Scientist: The target is a Knr4/Smi1-like domain-containing protein from Actinomycetes, possibly just one domain of it.

Its sequence is: MFSMLAESIENLWLEVERLSRPVASLRVPGVGAEQVENAFGAPIPSDVVEWFGWCNGVSYRPGQVQDDAALIPGYEPLSVRDAAGVKASYGDGDPVLGDRWIPLLGTGGGDFYAAVYEPSSPSSRVASVMIGGESRMAYESVEQMVNAFRNFFRTGVFFIADDGTLDADDDLWISSETGSGPEIA

The starting minibinder is: MSIEEQIEEYEEFADEMREEFYEEVKRLGLSDEESKSAMRYFDKNMERKLRVFKIQLEQKEEAAR

Predicted starting complex, target first:
């Protein structure tokens, strides 16, 4: 039996492939639950385990630039190791993140999306963290985030700019997150 | 503090981050093309952050009414 998140990730990946994004060939295969737990401490929500089971970051090849690694505009998927590094560098005390959070996607400049969870919860919410601004809870689940990114590709909120880079209608992207209630955000 | 002052403060922060990033690019010894690409990508991401910051300020203003 396949999870709804696994299906959602596959659907997002089809959009990435449709647009011939270089990240499709740079993705590092995922890891098992033990490696995620070793990095962040058990218990880990199953959606986070599944996310890293799909992708353990990006492997740059000679001549490739940051836009090549982007899953969504500006953000690349993080390896478990890089996610741990982002968390260690950001530190404690963010009231939106609390104590139990794991970065999933990052810009490399200190901005990231993180899964935020409670003990024993099977799923996570997702926060958006941008250095210099206030953190915010952007999605009710990892699955909702993935579905939103897919919809942004499908509707042209994410698009390929004239110079070949992955870009976004930032107002539509952010207003969709900031209106996050059940489905109506 | 006014919205204009908060935006100016954020822009100063962004300038400081840019200078720090440029020094890191130099330490890494990247080629000229790699350096230009990294700085362009950084600037593009920073423009997005400024837009998000302005949206958050507007939302705070509306919520305070």

What site does it cover?

Colleague: A surface that mixes acidic side chains, such as Asp111, Glu134, Asp167 and Asp170, with nonpolar ones, such as Val65, Met130, Trp173 and Ile174. Loops around Gly74 and Gly132 offer exposed backbone. The binder lays its second helix across this surface, with a little help from its first. Every structure and outcome here is a model's prediction, and none is an experimental measurement.

Scientist: What happens with F13L, Y41H, F53L and I55M together?

Colleague: Predicted binding is greatly reduced, and the model cannot place the binder with confidence. In the starting design, Tyr41 rests against the target's Gln66, Asp67 and Gly74 and hydrogen bonds to the Gly74 backbone. The shorter histidine may not reach as far. But the binder's Phe13 also lies against the Gly132 loop, Phe53 grazes it, and Ile55 meets the target's Ile174, so no single mutation can be blamed. We keep the starting design.

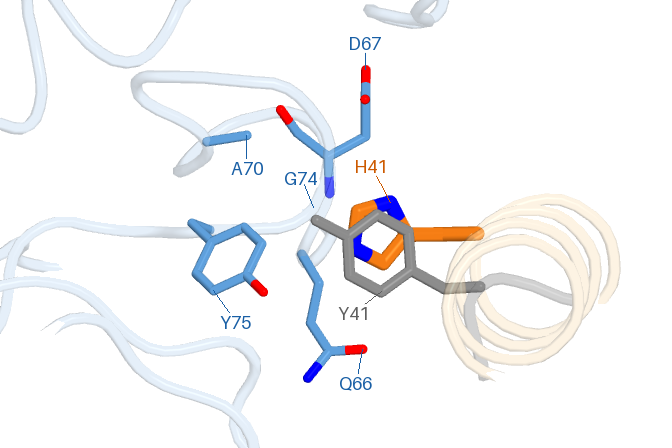
Y41H near the target's Gln66, Asp67 and Gly74, with the old side chain gray, the new one orange and target residues blue. The close-ups each come from a single predicted structure, whose polar contacts are dashed; some don't hold up in repeat predictions, and the text doesn't count them.

Scientist: What about Y10M with I55V?

Colleague: This variant ranks better and becomes the best design so far. In the first helix, Met10 gives up the tyrosine's contact with the target's Gly132, while in the second, Val55 still meets Ile174. The binder's Lys49 gains a hydrogen bond to the Ile131 backbone and Phe53 settles against Met130 and Gly132, though Lys44 loses its bond to Thr165. Closer seating on the Gly132 loop may explain the gain, but the mutations can't be separated.

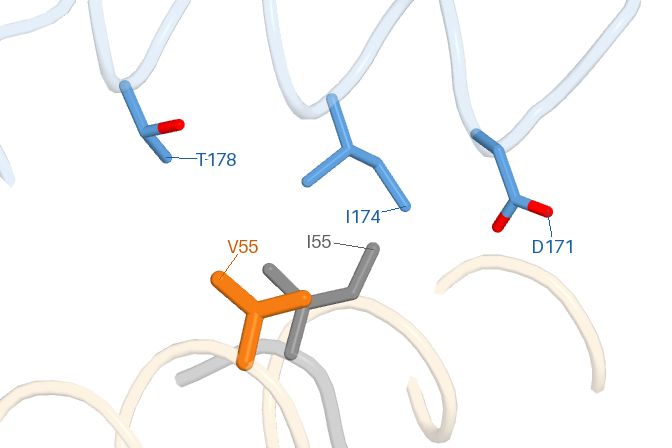
I55V beside the target's Asp171, Ile174 and Thr178.

Scientist: And N45R with R48E, midway along the second helix?

Colleague: The pair is predicted to be strongly deleterious, leaving no reliable pose. The binder's Arg48 had formed salt bridges with Asp167 and Asp170 and leaned on Trp173, so glutamate would bring negative charge to an acidic patch. Arginine at 45 also adds bulk where asparagine only brushed the target's Gly74 and Thr107. Either could hurt.

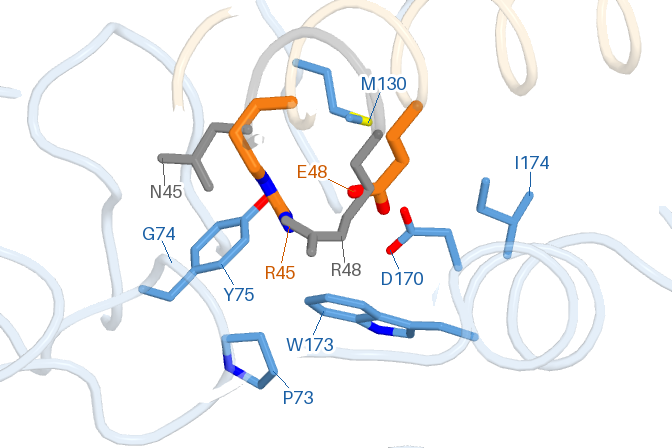
R48E and N45R near the target's Gly74, Met130, Asp170 and Trp173.

Scientist: How does Q6K with N45M fare?

Colleague: It comes out far behind in the prediction. Position 6, in the first helix, has no lasting contact with the target as either residue. Met45 lies against Gly74, which asparagine only grazed, and the binder's Phe13 loses touch with Ile131. Position 45 is the likelier cause because it is at the interface, though these contacts hardly explain so large a drop.

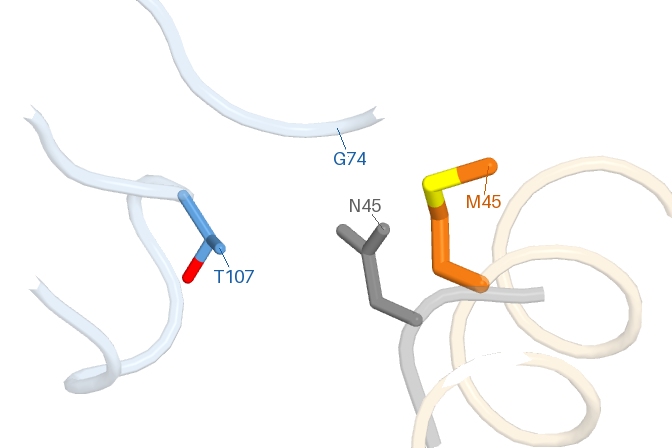
N45M next to the target's Gly74 and Thr107.

Scientist: What does K44L do?

Colleague: Predicted binding is improved, and the mutation is carried forward. Lysine made a salt bridge with the target's Asp167, and leucine simply nestles against that residue. Meanwhile the binder's Arg40 pairs with Asp163, Asn45 hydrogen bonds to the Gly74 backbone and Glu34 reaches Val65, although Phe13 leaves the Gly132 loop. Leucine favors helices, and its compact shape may let this stretch sit better. A salt bridge can be worth trading if the neighbors gain.

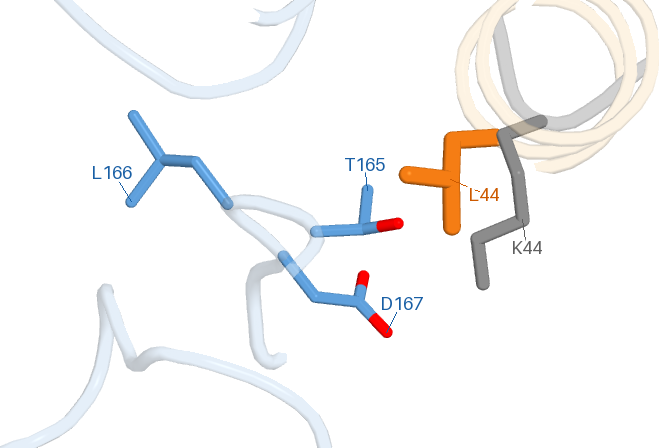
K44L facing the target's Thr165, Leu166 and Asp167.

Scientist: And R48K?

Colleague: Predicted binding is essentially unchanged, so Arg48 stays. Arginine had a salt bridge with Asp170 and lay against Trp173. Lysine still touches both, loses the salt bridge, hydrogen bonds to the target's Tyr113 and adds packing with Met130 and Ile174. It also comes near the target's Arg136, a like charge. The gains and costs seem to cancel.

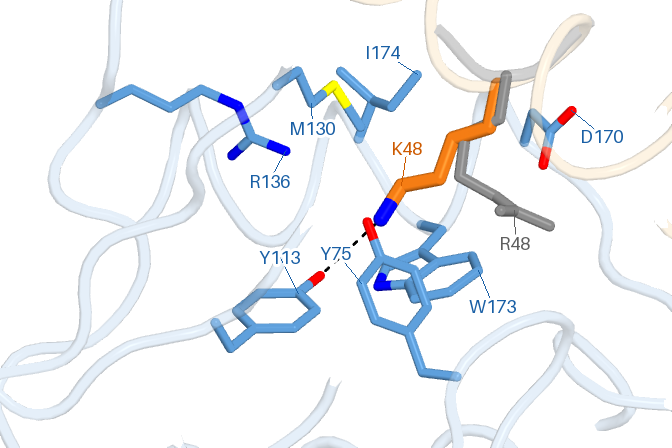
R48K among the target's Tyr113, Met130, Arg136, Asp170 and Trp173.

Scientist: What about R51E, one turn further along?

Colleague: By the model, that variant is less likely to bind, and it is set aside. Arg51 formed a salt bridge with the target's Asp171. Glutamate keeps the contact with Ile174 but sets a negative charge beside that aspartate. The binder's Arg48 also loses its salt bridge with Asp170 and instead meets Pro73 and Tyr75. Repulsion probably unsettles this part of the interface.

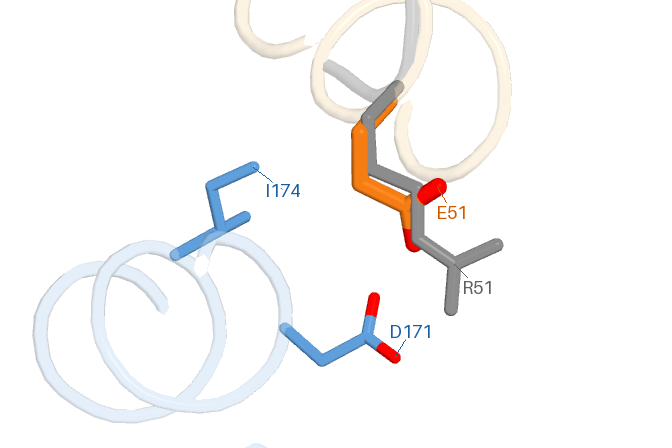
R51E beside the target's Asp171 and Ile174.

Scientist: How do V55I and Q56Y do together?

Colleague: They rank far worse and are dropped. Val55 had by now no persistent contact, whereas isoleucine meets Asp170, Asp171 and Ile174. Gln56 hydrogen bonded to the target's Glu134 backbone, and tyrosine abandons that for Met130, Arg136 and Ile174. The binder shifts, regaining first-helix contacts with the Gly132 loop but losing its hold on Val65 and the packing of Tyr41 against Gly74. New contacts at one end seem to cost established ones at the other.

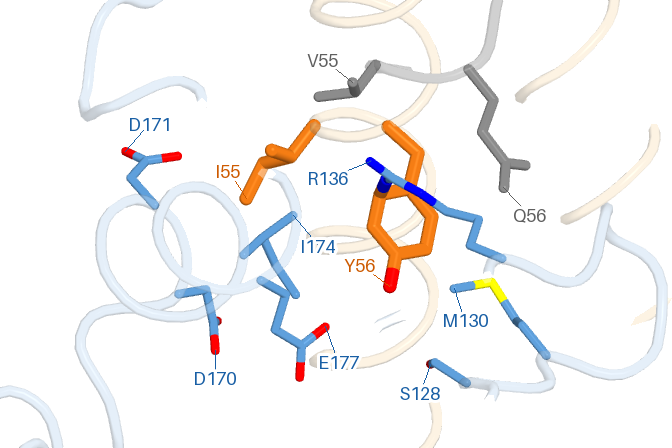
Q56Y and V55I near the target's Met130, Arg136, Asp171 and Ile174.

Scientist: What does Q6K do alone?

Colleague: It is predicted to be neutral and isn't kept. Neither glutamine nor lysine engages the target from here. That points to N45M as the cause of the drop when the two were combined.

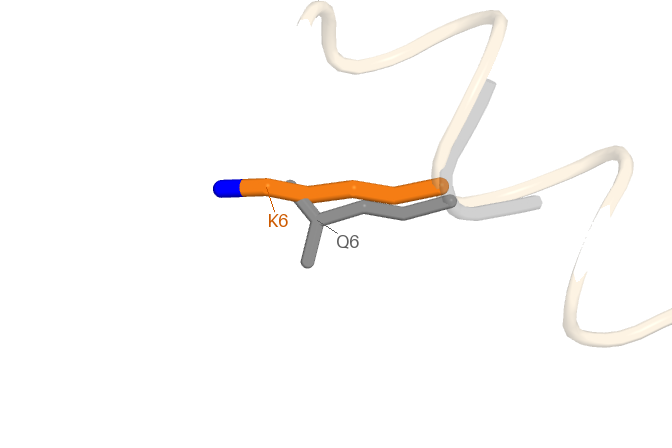
Q6K, with no target residue near enough to draw.

Scientist: And L44F?

Colleague: Predicted binding is sharply reduced, so leucine remains. Phenylalanine fails to keep leucine's contact with the target's Asp167. The links from the binder's Glu34 to Val65, Arg40 to Asp163 and Asn45 to the Gly74 backbone all go too, the very ones that arrived with leucine. Being nonpolar is evidently not enough, and the rigid ring is probably too bulky.

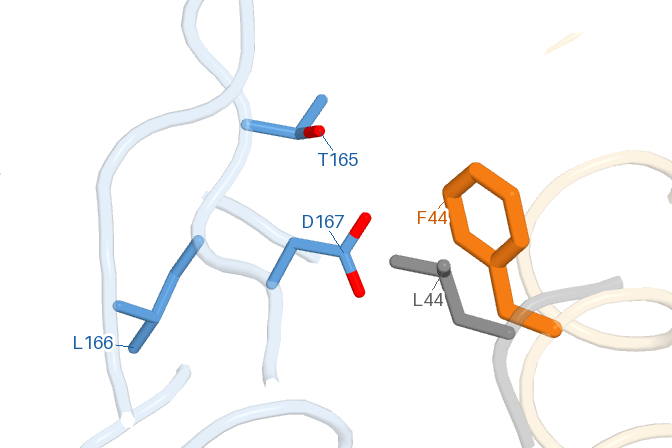
L44F by the target's Thr165, Leu166 and Asp167.

Scientist: What comes of Y41M, N45L, F53Y and K60R?

Colleague: The set falls far behind in the prediction and is discarded. Met41 touches only Asp67, losing tyrosine's hydrogen bonds to the backbone of the target's Gly74 and Thr107. Leu45 stays against those two residues but cannot make asparagine's hydrogen bond. Tyr53 loses phenylalanine's packing on Met130, Gly132 and Gly133, while Arg60 preserves the salt bridge to Glu134. The lost backbone bonds are a plausible cause, though not an isolated one.

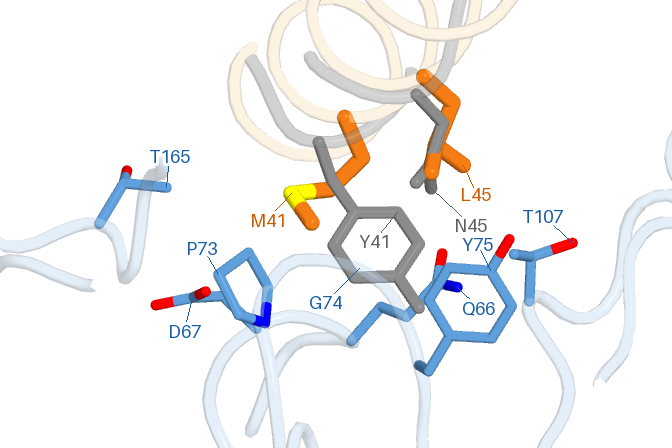
Y41M and N45L near the target's Gln66, Asp67, Gly74 and Thr107.

Scientist: And E34L, S37K, F53H and V55I?

Colleague: This variant comes out ahead in the prediction and is now the best design so far. At the start of the second helix, Leu34 keeps glutamate's contact with the target's Val65 and adds Gly63, a nonpolar spot that should suit it. Lys37 touches Val65 as serine did. His53 retains phenylalanine's packing and adds hydrogen bonds to the backbone of Ile131 and Gly133, which a ring without nitrogens cannot make. Ile55 just skims Ile174. Leu34 and His53 look the most useful, but the credit belongs to the group.

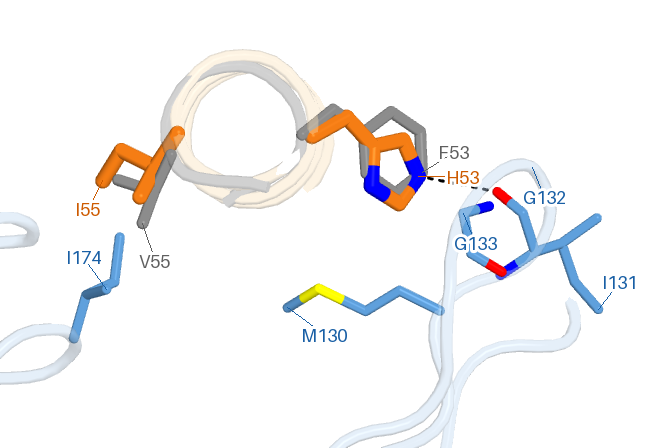
F53H and V55I with the target's Met130, Ile131, Gly132, Gly133 and Ile174.

Scientist: What does N45M do by itself?

Colleague: It is predicted to be strongly deleterious, so Asn45 stays. Asparagine fits against the target's Gly74 and Thr107 and hydrogen bonds to the Gly74 backbone. Methionine keeps only Thr107, and new packing of the binder's Leu44 on Thr165 and Ile55 on Ile174 doesn't compensate. Since methionine also fared badly before that hydrogen bond appeared, asparagine's small size probably matters along with its polarity.

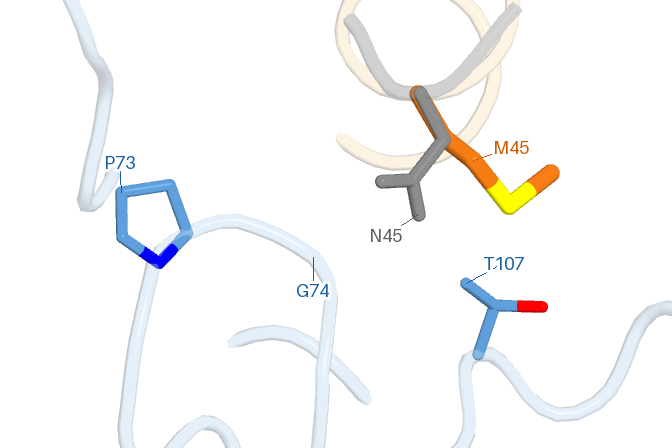
N45M beside the target's Pro73, Gly74 and Thr107.

Scientist: How about L30K, E47G, I55L and K60Y?

Colleague: That combination ranks worse and isn't adopted. Leu30, in the binder's connecting loop, and Glu47 lose their faint contacts with Val65 and Asp170 respectively. Leu55 skims Ile174 as isoleucine did. The clearest loss is the salt bridge from Lys60 to the target's Glu134, which uncharged tyrosine cannot replace, though the other mutations may contribute.

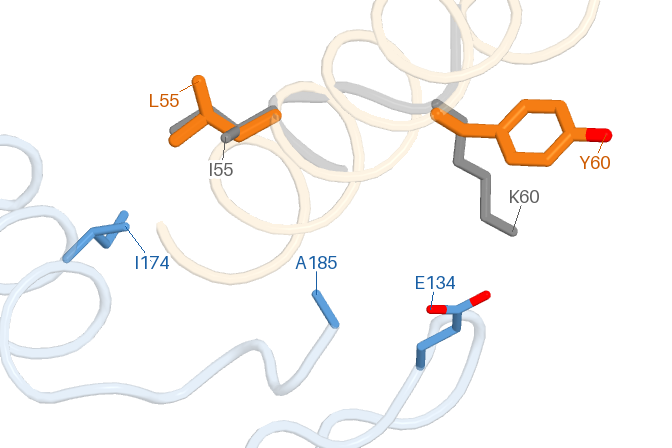
K60Y and I55L with the target's Glu134, Ile174 and Ala185.

Scientist: And F21Q with R40Y?

Colleague: By the model, this variant is much less likely to bind, and its position on the target is uncertain. Arg40 had salt bridges to the target's Asp163 and Asp167 and lay against Thr165, and tyrosine removes that charge. Phe21 only grazed Gln66, but a polar replacement in the first helix could disturb the binder's own packing. Either mutation may be responsible.

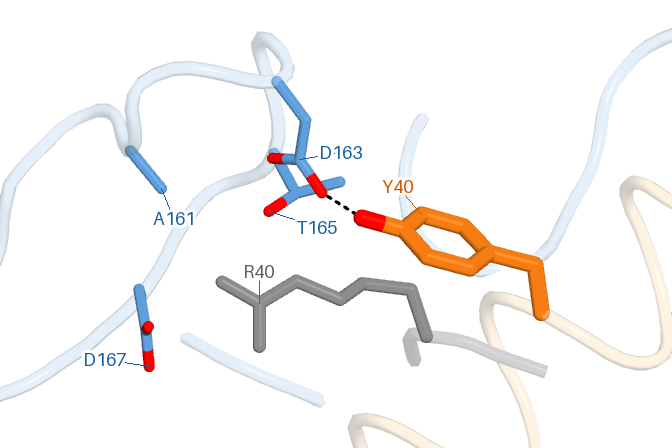
R40Y near the target's Asp163, Thr165 and Asp167.

Scientist: What about Q6K with E47G?

Colleague: They rank about level with the best design so far, which stays as it is. Position 6 remains clear of the target, and position 47 brushes Asp170 with either residue. Glycine usually destabilizes a helix, but no cost shows here, so E47G probably wasn't behind the decline of the set containing K60Y.

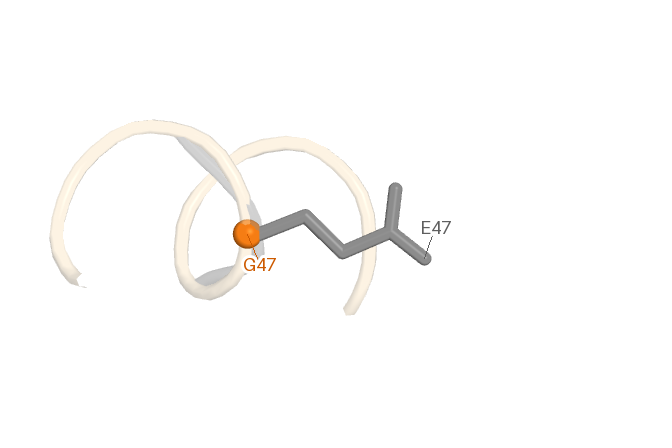
E47G, with no target residue within drawing range.

Scientist: What does R40E do?

Colleague: Predicted binding is greatly reduced, no trustworthy pose emerges, and arginine is retained. Glutamate puts a negative charge where arginine bridged the target's Asp163 and Asp167, presumably turning attraction into repulsion. This single mutation supports a need for positive charge here, which also fits the result with tyrosine.

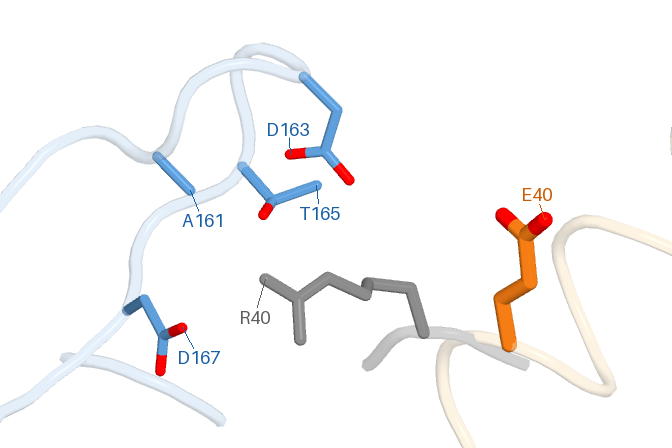
R40E facing the target's Asp163, Thr165 and Asp167.

Scientist: And Q6K alone on the current design?

Colleague: Predicted binding is again unchanged, and Gln6 stays. Neither side chain makes a stable contact, so the added positive charge appears to offer nothing without an acidic partner nearby.

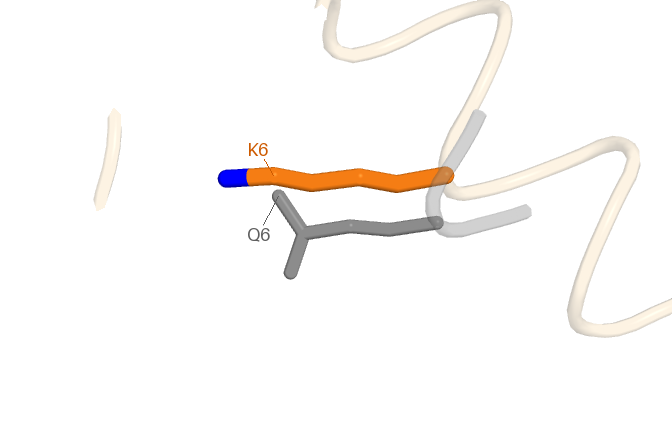
Q6K, shown without target residues because none lies close enough.

Scientist: Which design is best overall?

Colleague: The one carrying Y10M, E34L, S37K, K44L and F53H, with position 55 back at its original isoleucine. It ranks far better than the start, and its predicted interface is confident.

Its sequence is: MSIEEQIEEMEEFADEMREEFYEEVKRLGLSDELSKKAMRYFDLNMERKLRVHKIQLEQKEEAAR

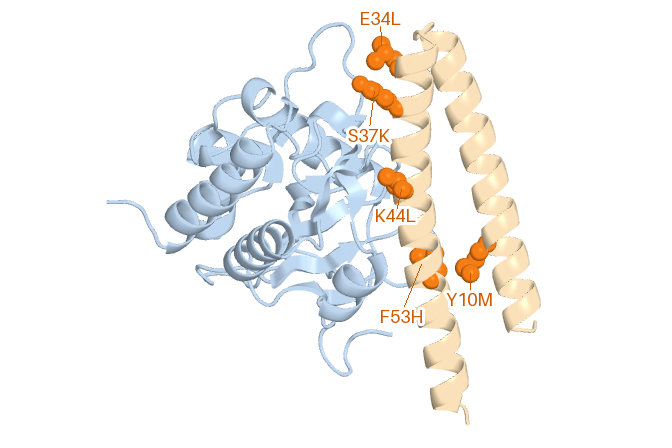
The final complex, with the target pale blue, the binder pale orange and the side chains that differ from the start as orange spheres.

Scientist: So what does this target want from a binder?

Colleague: The predictions favor a helix with positive charges opposite the target's acids. The evidence is clearest for Arg40, facing Asp163 and Asp167, and Arg51, facing Asp171. Position 48, by Asp170, takes arginine or lysine. Lys49 pairs with Asp111 and Lys60 with Glu134, though neither was changed alone.

They also favor polar side chains that reach the target's loop backbone: Asn45 and Tyr41 at Gly74, His53 at Ile131 and Gly133, and Gln56 at Glu134. Only Asn45 was tested singly. Moderately sized nonpolar residues complete the fit, with Leu44 against Asp167, Leu34 by Val65 and Val52 against Met130 and Ile174.

The predictions argue against glutamate facing the acidic patch, phenylalanine at 44, methionine at 45 and, less certainly, replacements that give up those backbone hydrogen bonds.